# Mutations in a helical minibinder against a sugar transferase

The binding site on this sugar transferase sets aromatic and aliphatic side chains beside charged groups and exposed backbone. A binder must cover the nonpolar surface without stripping water from polar groups that it cannot pair. The binder examined here has 65 residues and approaches the site with two helices.

Target sequence: MDPQYYEFKSLCKDNSNKMIVFNKDYLDLKKQFIQAMMNNSNIRIKNNGIKYFYNEKLNETFTYYDIKDTIKSEKRNGNIITIVYDKKYKKMPKPFATYIRYKYENDGVFLRGDEGSGLYFTYEEVFTCSYFDNFK

Starting binder sequence: NNMSREEMIEEVLYMMDEVEEMMQEVNNEIDESPDDSEKGKELIKIFDILLQILVILFKILQKLQ

Structure prediction before any mutation:
């Protein structure tokens, strides 16, 4: 039993305390897009098949991937990897938020198959905090 | 089935994360494709399918919570 595994799980649960918000109007756009899809409302389709929605507050239209997360930094401490992400709107130079995700890397015994290598054992397991766990 | 509600939620969240990762990879390939290429058009269709899957998973998640 690795004590860092429990530390990792604790960090995942406390994820909301790790977000710094510069412009909250952009935070929920992906969630709003998914909700618009579920409700079959406010979704339009471009001629090329790309779906978009109009946000009245921002007076702008968005596709799902107009909001992108990019890696700002990555740091390892033992088995825990801390990754800082910027949340950006595609057309703006500055991020509207920054947040932290954690990965836990534990070496374990795994049986793997690969076209070039055949069957072999490897020592690797990676866990990542869920991005969607913050959707309440 | 012996999965608890919490275990089912974790499984759905895992699937949503994997779908989102695939969507990001497809979107990167769309961005790298020439405008109006046949490959780009096919990738947009794949992206839409993945998005529809993500919406279904989100519906399931809401029912579990």
């Amino acid at each position: 039993m690795d004590p860092q595994y429990y530390e990792f799980k604790s960090l995942c649960k406390d994820n909301s305390n790790k977000m710094i918000v510069f412009n909250k109007d952009y935070l929920d756009l992906k969630k709003q897009f998914i909700q618009a899809m579920m409700n079959n409302s406010n979704i339009r389709i471009k001629n090329n098949g790309i779906k978009y929605f109009y946000n009245e507050k921002l007076n702008e239209t968005f596709t799902y991937y107009d909001i992108k997360d990019t890696i700002k930094s990555e740091k390892r401490n033992g088995n825990i990897i801390t990754i800082v992400y910027d949340k950006k709107y595609k057309k703006m130079p500055k991020p509207f938020a920054t947040y932290i995700r954690y990965k836990y890397e534990n070496d374990g015994v795994f049986l793997r198959g690969d076209e070039g290598s055949g069957l072999y054992f490897t020592y690797e397991e990676v866990f990542t905090c869920s991005y969607f766990d913050n959707f309440k | 089935n012996n999965m608890s509600r919490e275990e089912m939620i974790e499984e759905v969240l895992y699937m949503m994360d994997e779908v989102e990762e695939m969507m990001q990879e497809v979107n990167n390939e769309i961005d790298e494709s020439p405008d109006d290429s046949e490959k780009g058009k096919e990738l947009i269709k794949i992206f839409d399918i993945l998005l529809q899957i993500l919406v279904i998973l989100f519906k399931i998640l809401q029912k579990l919570q």

All structures and binding outcomes described here are computed, not measured. Each variant is made from, and compared with, the best design so far, termed the parent. Mutations always refer to the binder.

## L54I

Binder Leu54, in helix 2, rests against target Ile34 and Tyr64. It is changed to isoleucine, and the predicted outcome is no appreciable change in binding. Ile54 keeps only the Ile34 contact, and binder Glu20 also stops packing on Tyr64. Retaining a nonpolar side chain may be enough here. The parent is unchanged.

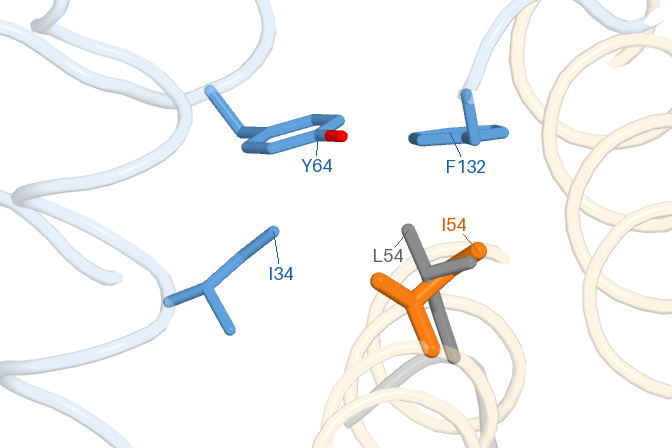
L54I beside target Ile34, Tyr64 and Phe132, with the old side chain in gray, the new one in orange and target residues in blue. In every panel, a dashed line is a polar contact in that particular model; some don't hold up in repeat predictions, and the text doesn't count them.

## G40S

Binder Gly40, in helix 2, makes no lasting target contact. Should the binder carry G40S, its affinity is predicted to hold steady. Ser40 also stays clear of the target, which probably explains the indifference, although a salt bridge appears elsewhere between binder Glu10 and target Lys9. The parent keeps glycine.

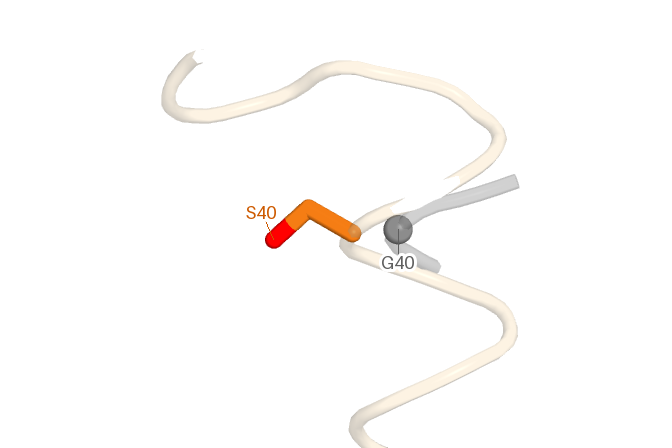
G40S, with no target residue near enough to be drawn.

## F47W+D48Y+Q52W

Binder Phe47 lies against target Tyr64 and Tyr65, Asp48 forms a salt bridge with target Lys51, and Gln52 grazes target Met37 and Lys51. With F47W+D48Y+Q52W in place, the binder is predicted to underperform the parent, which is retained.

Trp47 keeps both tyrosine contacts and Trp52 meets target Met37. Tyr48 packs against target Ile50 and Lys51 and hydrogen-bonds to the backbone of Gly49 and Lys51. These gains may not repay the loss of the salt bridge and of binder Ile44's contact with Ile50.

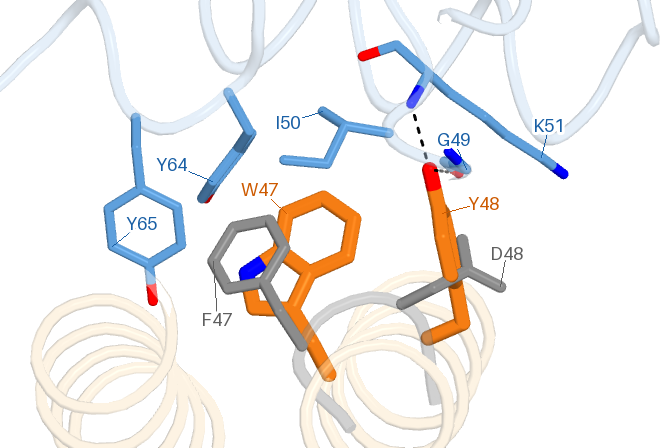
D48Y and F47W with target Gly49, Ile50, Lys51, Tyr64 and Tyr65.

## F47W

Binder Phe47, the neighbor of target Tyr64 and Tyr65, is now mutated alone. The modelled complex is about as tight as the parent's. Trp47 exchanges Tyr64 for target Ile50 and adds a hydrogen bond to Tyr65, apparently an even trade, and is not adopted. The preceding decline therefore probably involves D48Y, Q52W or the combination of large rings.

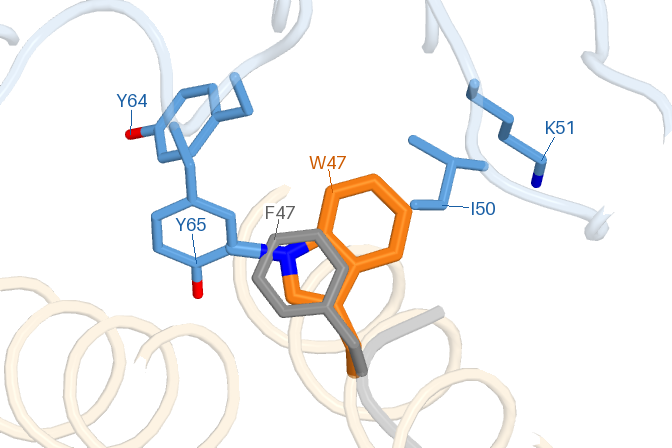
F47W with target Ile50, Lys51, Tyr64 and Tyr65.

## I44V

Binder Ile44, in helix 2, touches target Ile50. With I44V, the binder is expected to bind about as tightly. Valine still reaches Ile50, so the extra carbon of isoleucine seems to add little. The parent stays as it is.

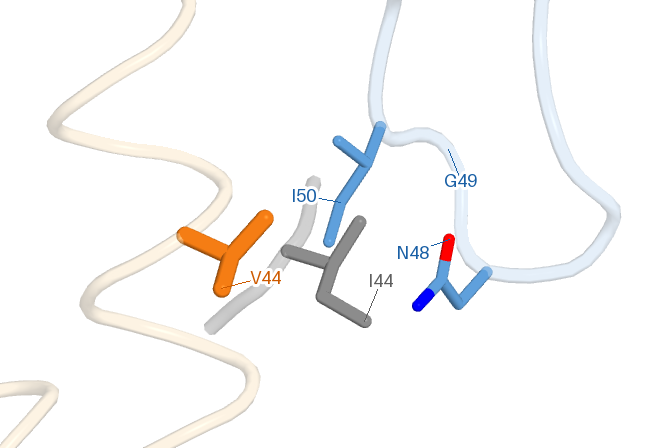
I44V with target Asn48, Gly49 and Ile50.

## M23F

Binder Met23, in helix 1, packs against target Tyr64 and Tyr65, and its backbone hydrogen-bonds to Tyr65. It is replaced by phenylalanine, and the computed outcome is essentially no change. Phe23 touches only Tyr64, against which binder Glu20 no longer packs. New contacts elsewhere, including a salt bridge from binder Asp31 to target Lys90, may compensate. Methionine is retained.

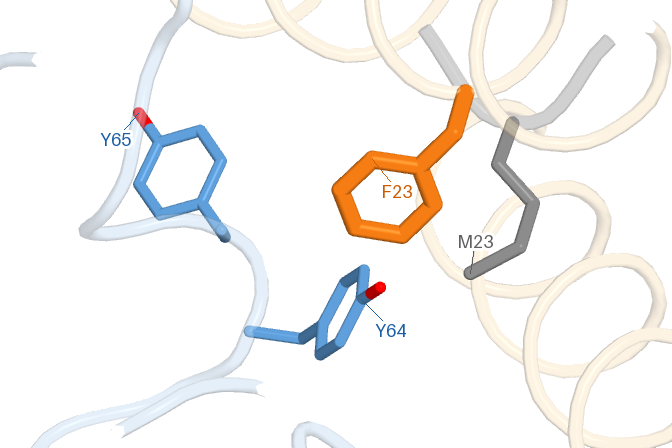
M23F with target Tyr64 and Tyr65.

## E21M

Binder Glu21, in helix 1, has no persistent partner on the target. Should the binder carry E21M, its predicted affinity rises. Met21 lies against target Arg101, plausibly covering the nonpolar stem of that side chain. Binder Gln24 also gains hydrogen bonds to the backbone of target Ile67 and Asp69, and binder Tyr14 meets target Ser130, suggesting that helix 1 seats better. This variant becomes the parent.

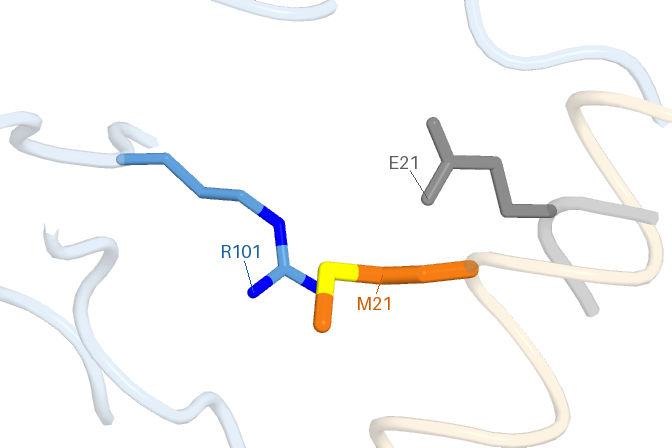
E21M with target Arg101.

## F58Y

Binder Phe58, in helix 2, sits among target Lys31, Ile34, Gln35, Met38 and Phe135. With F58Y in place, the binder is predicted to outperform the parent. Tyr58 touches only Ile34 and Phe135. Binder Asp17 gains contact with Phe135, while binder Glu20 loses its salt bridge to target Lys30. A hydroxyl may suit a partly exposed ring, but the contacts do not explain the gain. F58Y is carried forward with E21M.

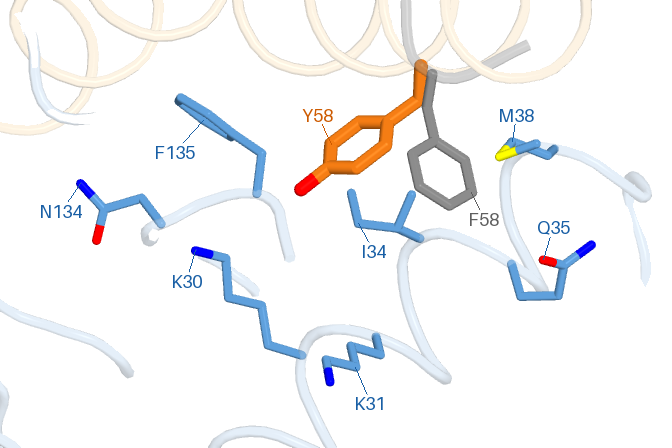
F58Y with target residues including Lys31, Ile34, Gln35, Met38 and Phe135.

## D17Q

Binder Asp17, in helix 1, forms a salt bridge with target Arg101, hydrogen-bonds to the backbone of target Tyr131, and touches Tyr131 and Phe135. The D17Q complex is predicted to be less tight than the parent's. Gln17 merely rests against target Ser130 and Phe132. The longer, neutral side chain probably cannot replace aspartate's polar pairing, even though binder Glu18 takes over the bridge to Arg101. Aspartate stays.

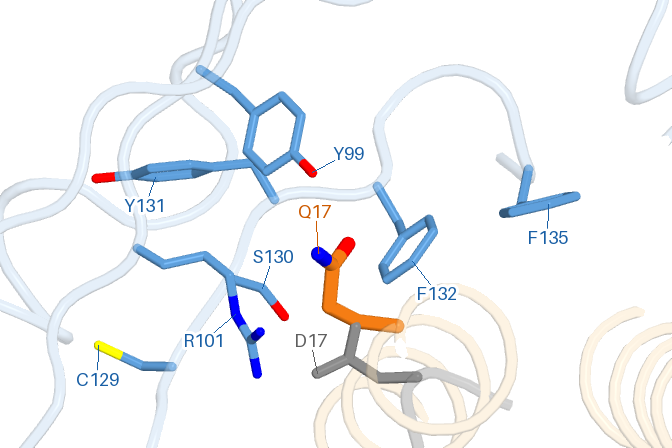
D17Q with target residues including Arg101, Ser130, Tyr131, Phe132 and Phe135.

## E20P+Y58F+K59F

Binder Glu20 hydrogen-bonds to target Tyr64 and packs against it and Phe135. Binder Tyr58 touches target Ile34 and Phe135, and binder Lys59 touches target Met38. With E20P+Y58F+K59F, the binder is expected to bind far less tightly, and the variant is discarded.

Pro20 keeps only Phe135, while Phe58 adds Met38 and Phe59 maintains it. Proline removes the hydrogen bond to Tyr64 and probably strains helix 1, and Y58F undoes an earlier gain, but their separate shares are unknown.

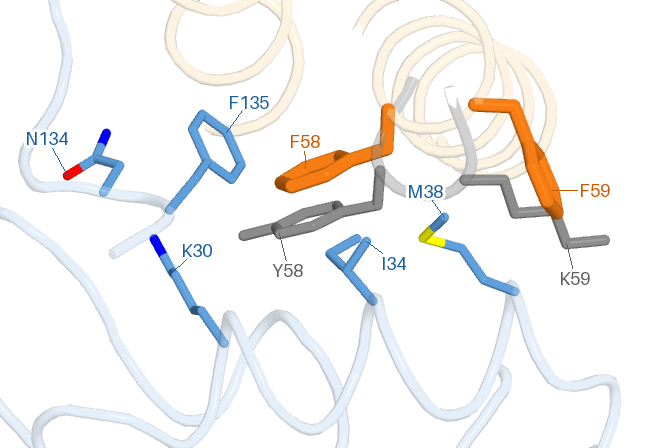
Y58F and K59F with target residues including Ile34, Met38 and Phe135.

## N27D

Binder Asn27, in helix 1, lies against target Tyr65 and hydrogen-bonds to its backbone and to target Lys68. It is changed to aspartate, and the predicted outcome for binding is a decline. Asp27 still touches Tyr65 and forms a salt bridge with Lys68, but the backbone bond disappears. Asparagine can donate a hydrogen bond whereas aspartate cannot, which may matter more here than charge pairing. The parent is retained.

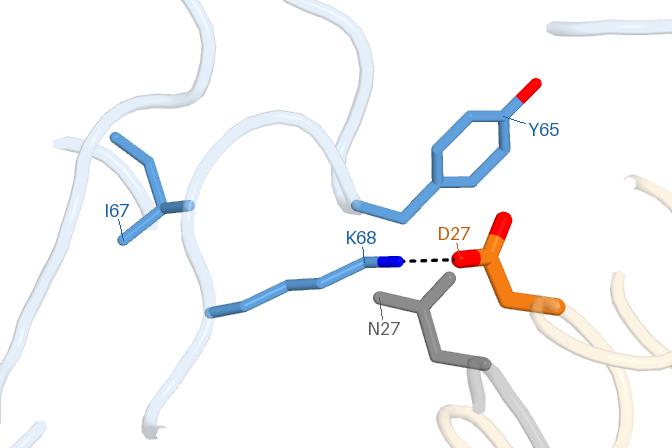
N27D with target Tyr65, Ile67 and Lys68.

## V55T

Binder Val55, in helix 2, nestles against target Met37 and Met38. Should the binder carry V55T, its affinity is predicted to fall. Thr55 has nearly the same shape and touches both methionines. The likely cost is placing a hydroxyl against nonpolar side chains, which are poor substitutes for water. Valine is kept.

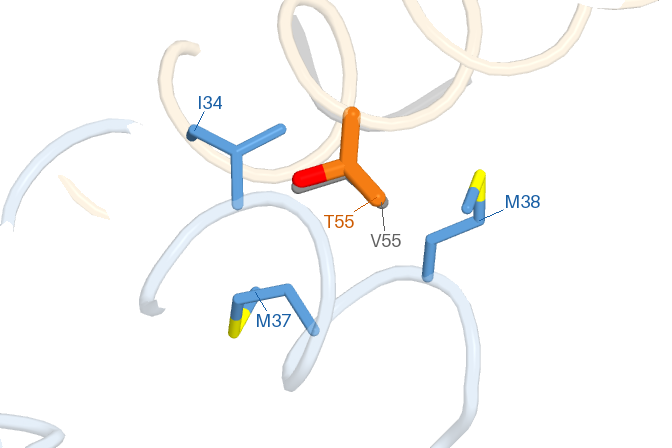
V55T with target Ile34, Met37 and Met38.

## Y14L+L51T+K59A

Binder Tyr14 skims target Ser130 and Phe132, Leu51 packs among target Phe33, Met37 and Tyr64, and Lys59 rests on target Met38. With Y14L+L51T+K59A in place, the binder is computed to underperform the parent, which stands.

Leu14 has no stable contact, Thr51 only brushes Phe33 and Met37, and Ala59 scarcely reaches Met38. Lost nonpolar packing along helix 2 is the probable cause, although no mutation is isolated.

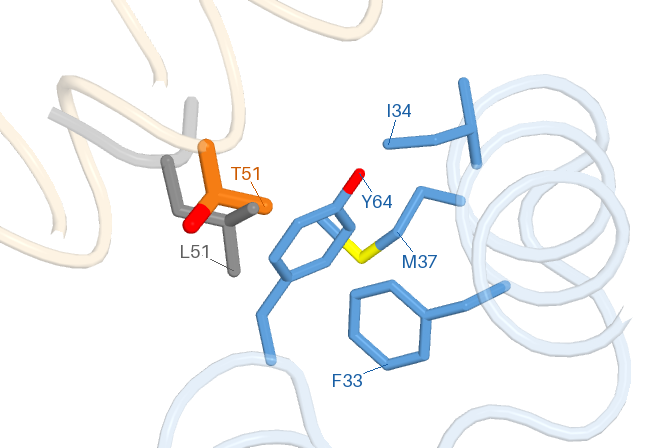
L51T with target Phe33, Ile34, Met37 and Tyr64.

## L13N+M23E+L54K

Binder Leu13 contacts target Phe132 and Phe135, while binder Met23 and Leu54 both contact target Tyr64. The L13N+M23E+L54K complex is predicted to be far weaker than the parent's, and the variant is set aside.

Asn13 leaves both phenylalanines for target Tyr131, and Glu23 stays against Tyr64. Lys54 touches target Ile34 and hydrogen-bonds to Tyr64, but approaches the positive charge of target Lys30. Burial of polar groups and charge repulsion probably both contribute.

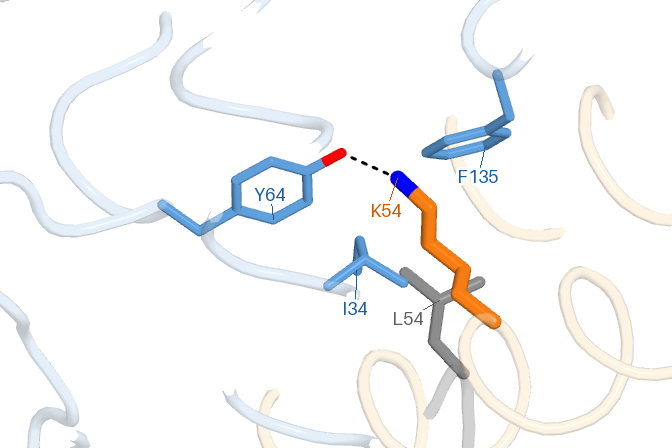
L54K with target Ile34, Tyr64 and Phe135.

## L13A+L54W+Y58W

In the parent, Leu13 covers target Phe132 and Phe135, Leu54 meets target Tyr64, and Tyr58 meets target Ile34 and Phe135. With L13A+L54W+Y58W, the binder is expected to bind much less tightly, so the parent remains.

Ala13 keeps only Phe132, Trp54 moves to Ile34 and Phe135, and Trp58 touches target Met38 and Phe135. Binder Asp17 loses its bond to the target backbone, and both it and binder Glu20 lose Phe135. The tryptophans may crowd helix 1 away while alanine weakens its hold.

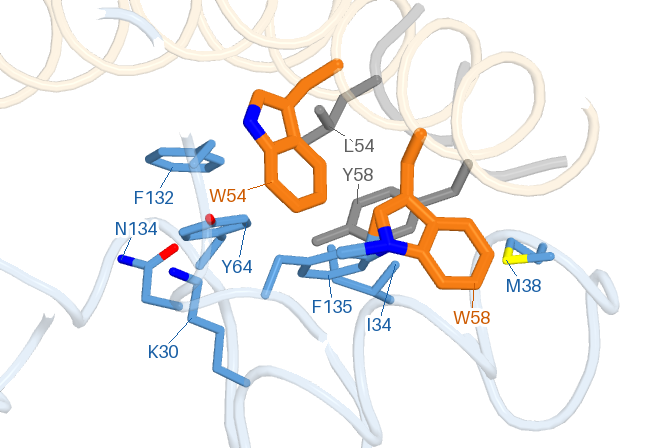
Y58W and L54W with target residues including Ile34, Met38, Tyr64 and Phe135.

## E20D+Q24N+I44W

Binder Glu20 engages target Tyr64 and Phe135, and binder Ile44 touches target Ile50. Binder Gln24 hydrogen-bonds to the backbone of target Ile67 and Asp69 and lies against Lys68 and Asp69. The mutations E20D+Q24N+I44W are made, and the predicted outcome for binding is an improvement.

Asp20 keeps the hydrogen bond to Tyr64 and forms a salt bridge with target Lys30, despite lying near the like charge of Asp69. Asn24 retains the Asp69 backbone bond, and Trp44 spans target Ile50 and Tyr65. Shorter polar side chains and broader aromatic packing may both help, but none can be credited alone. All three mutations are kept.

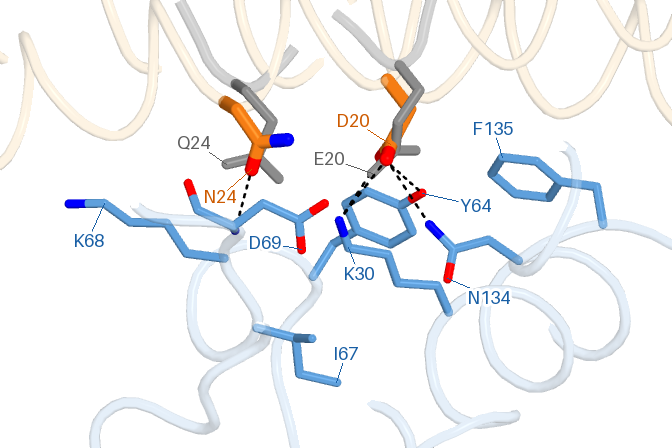
E20D and Q24N with target residues including Lys30, Tyr64, Asp69 and Phe135.

## E20D+E21M+Q24N+I44W+F58Y

The best design combines these five mutations and is predicted to bind far better than the starting binder, with a confidently modelled interface.

Final binder sequence: NNMSREEMIEEVLYMMDEVDMMMNEVNNEIDESPDDSEKGKELWKIFDILLQILVILYKILQKLQ

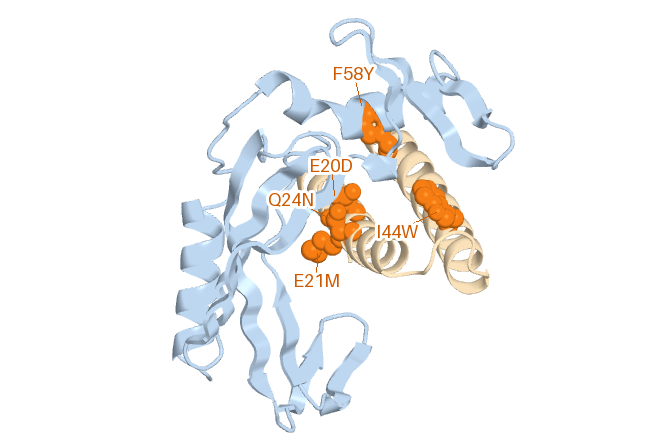
The final complex, with the target in pale blue, the binder in pale orange and side chains that differ from the start as orange spheres.

The predictions favor nonpolar residues at binder positions 13, 51, 54 and 55, covering target Ile34, Met37, Met38, Tyr64, Phe132 and Phe135. Leucine serves at the first three and valine at the last. Tyrosine is preferred to phenylalanine at binder position 58, where it hydrogen-bonds to target Gln35 in the final model. Binder positions 23, 44 and 47, facing target Ile50, Tyr64 and Tyr65, accept more than one hydrophobic side chain.

Along binder helix 1, the predictions favor Asp17 and Met21 against target Arg101, a carboxylate at position 20 between target Lys30 and Tyr64, and amides at positions 24 and 27 that bond to the target backbone. They disfavor glutamine at binder position 17, aspartate at 27 and threonine at 55. On the weaker evidence of combined mutations, they also argue against proline in helix 1, small or polar residues on the nonpolar face, and paired bulky replacements at positions 48 and 52 or 54 and 58.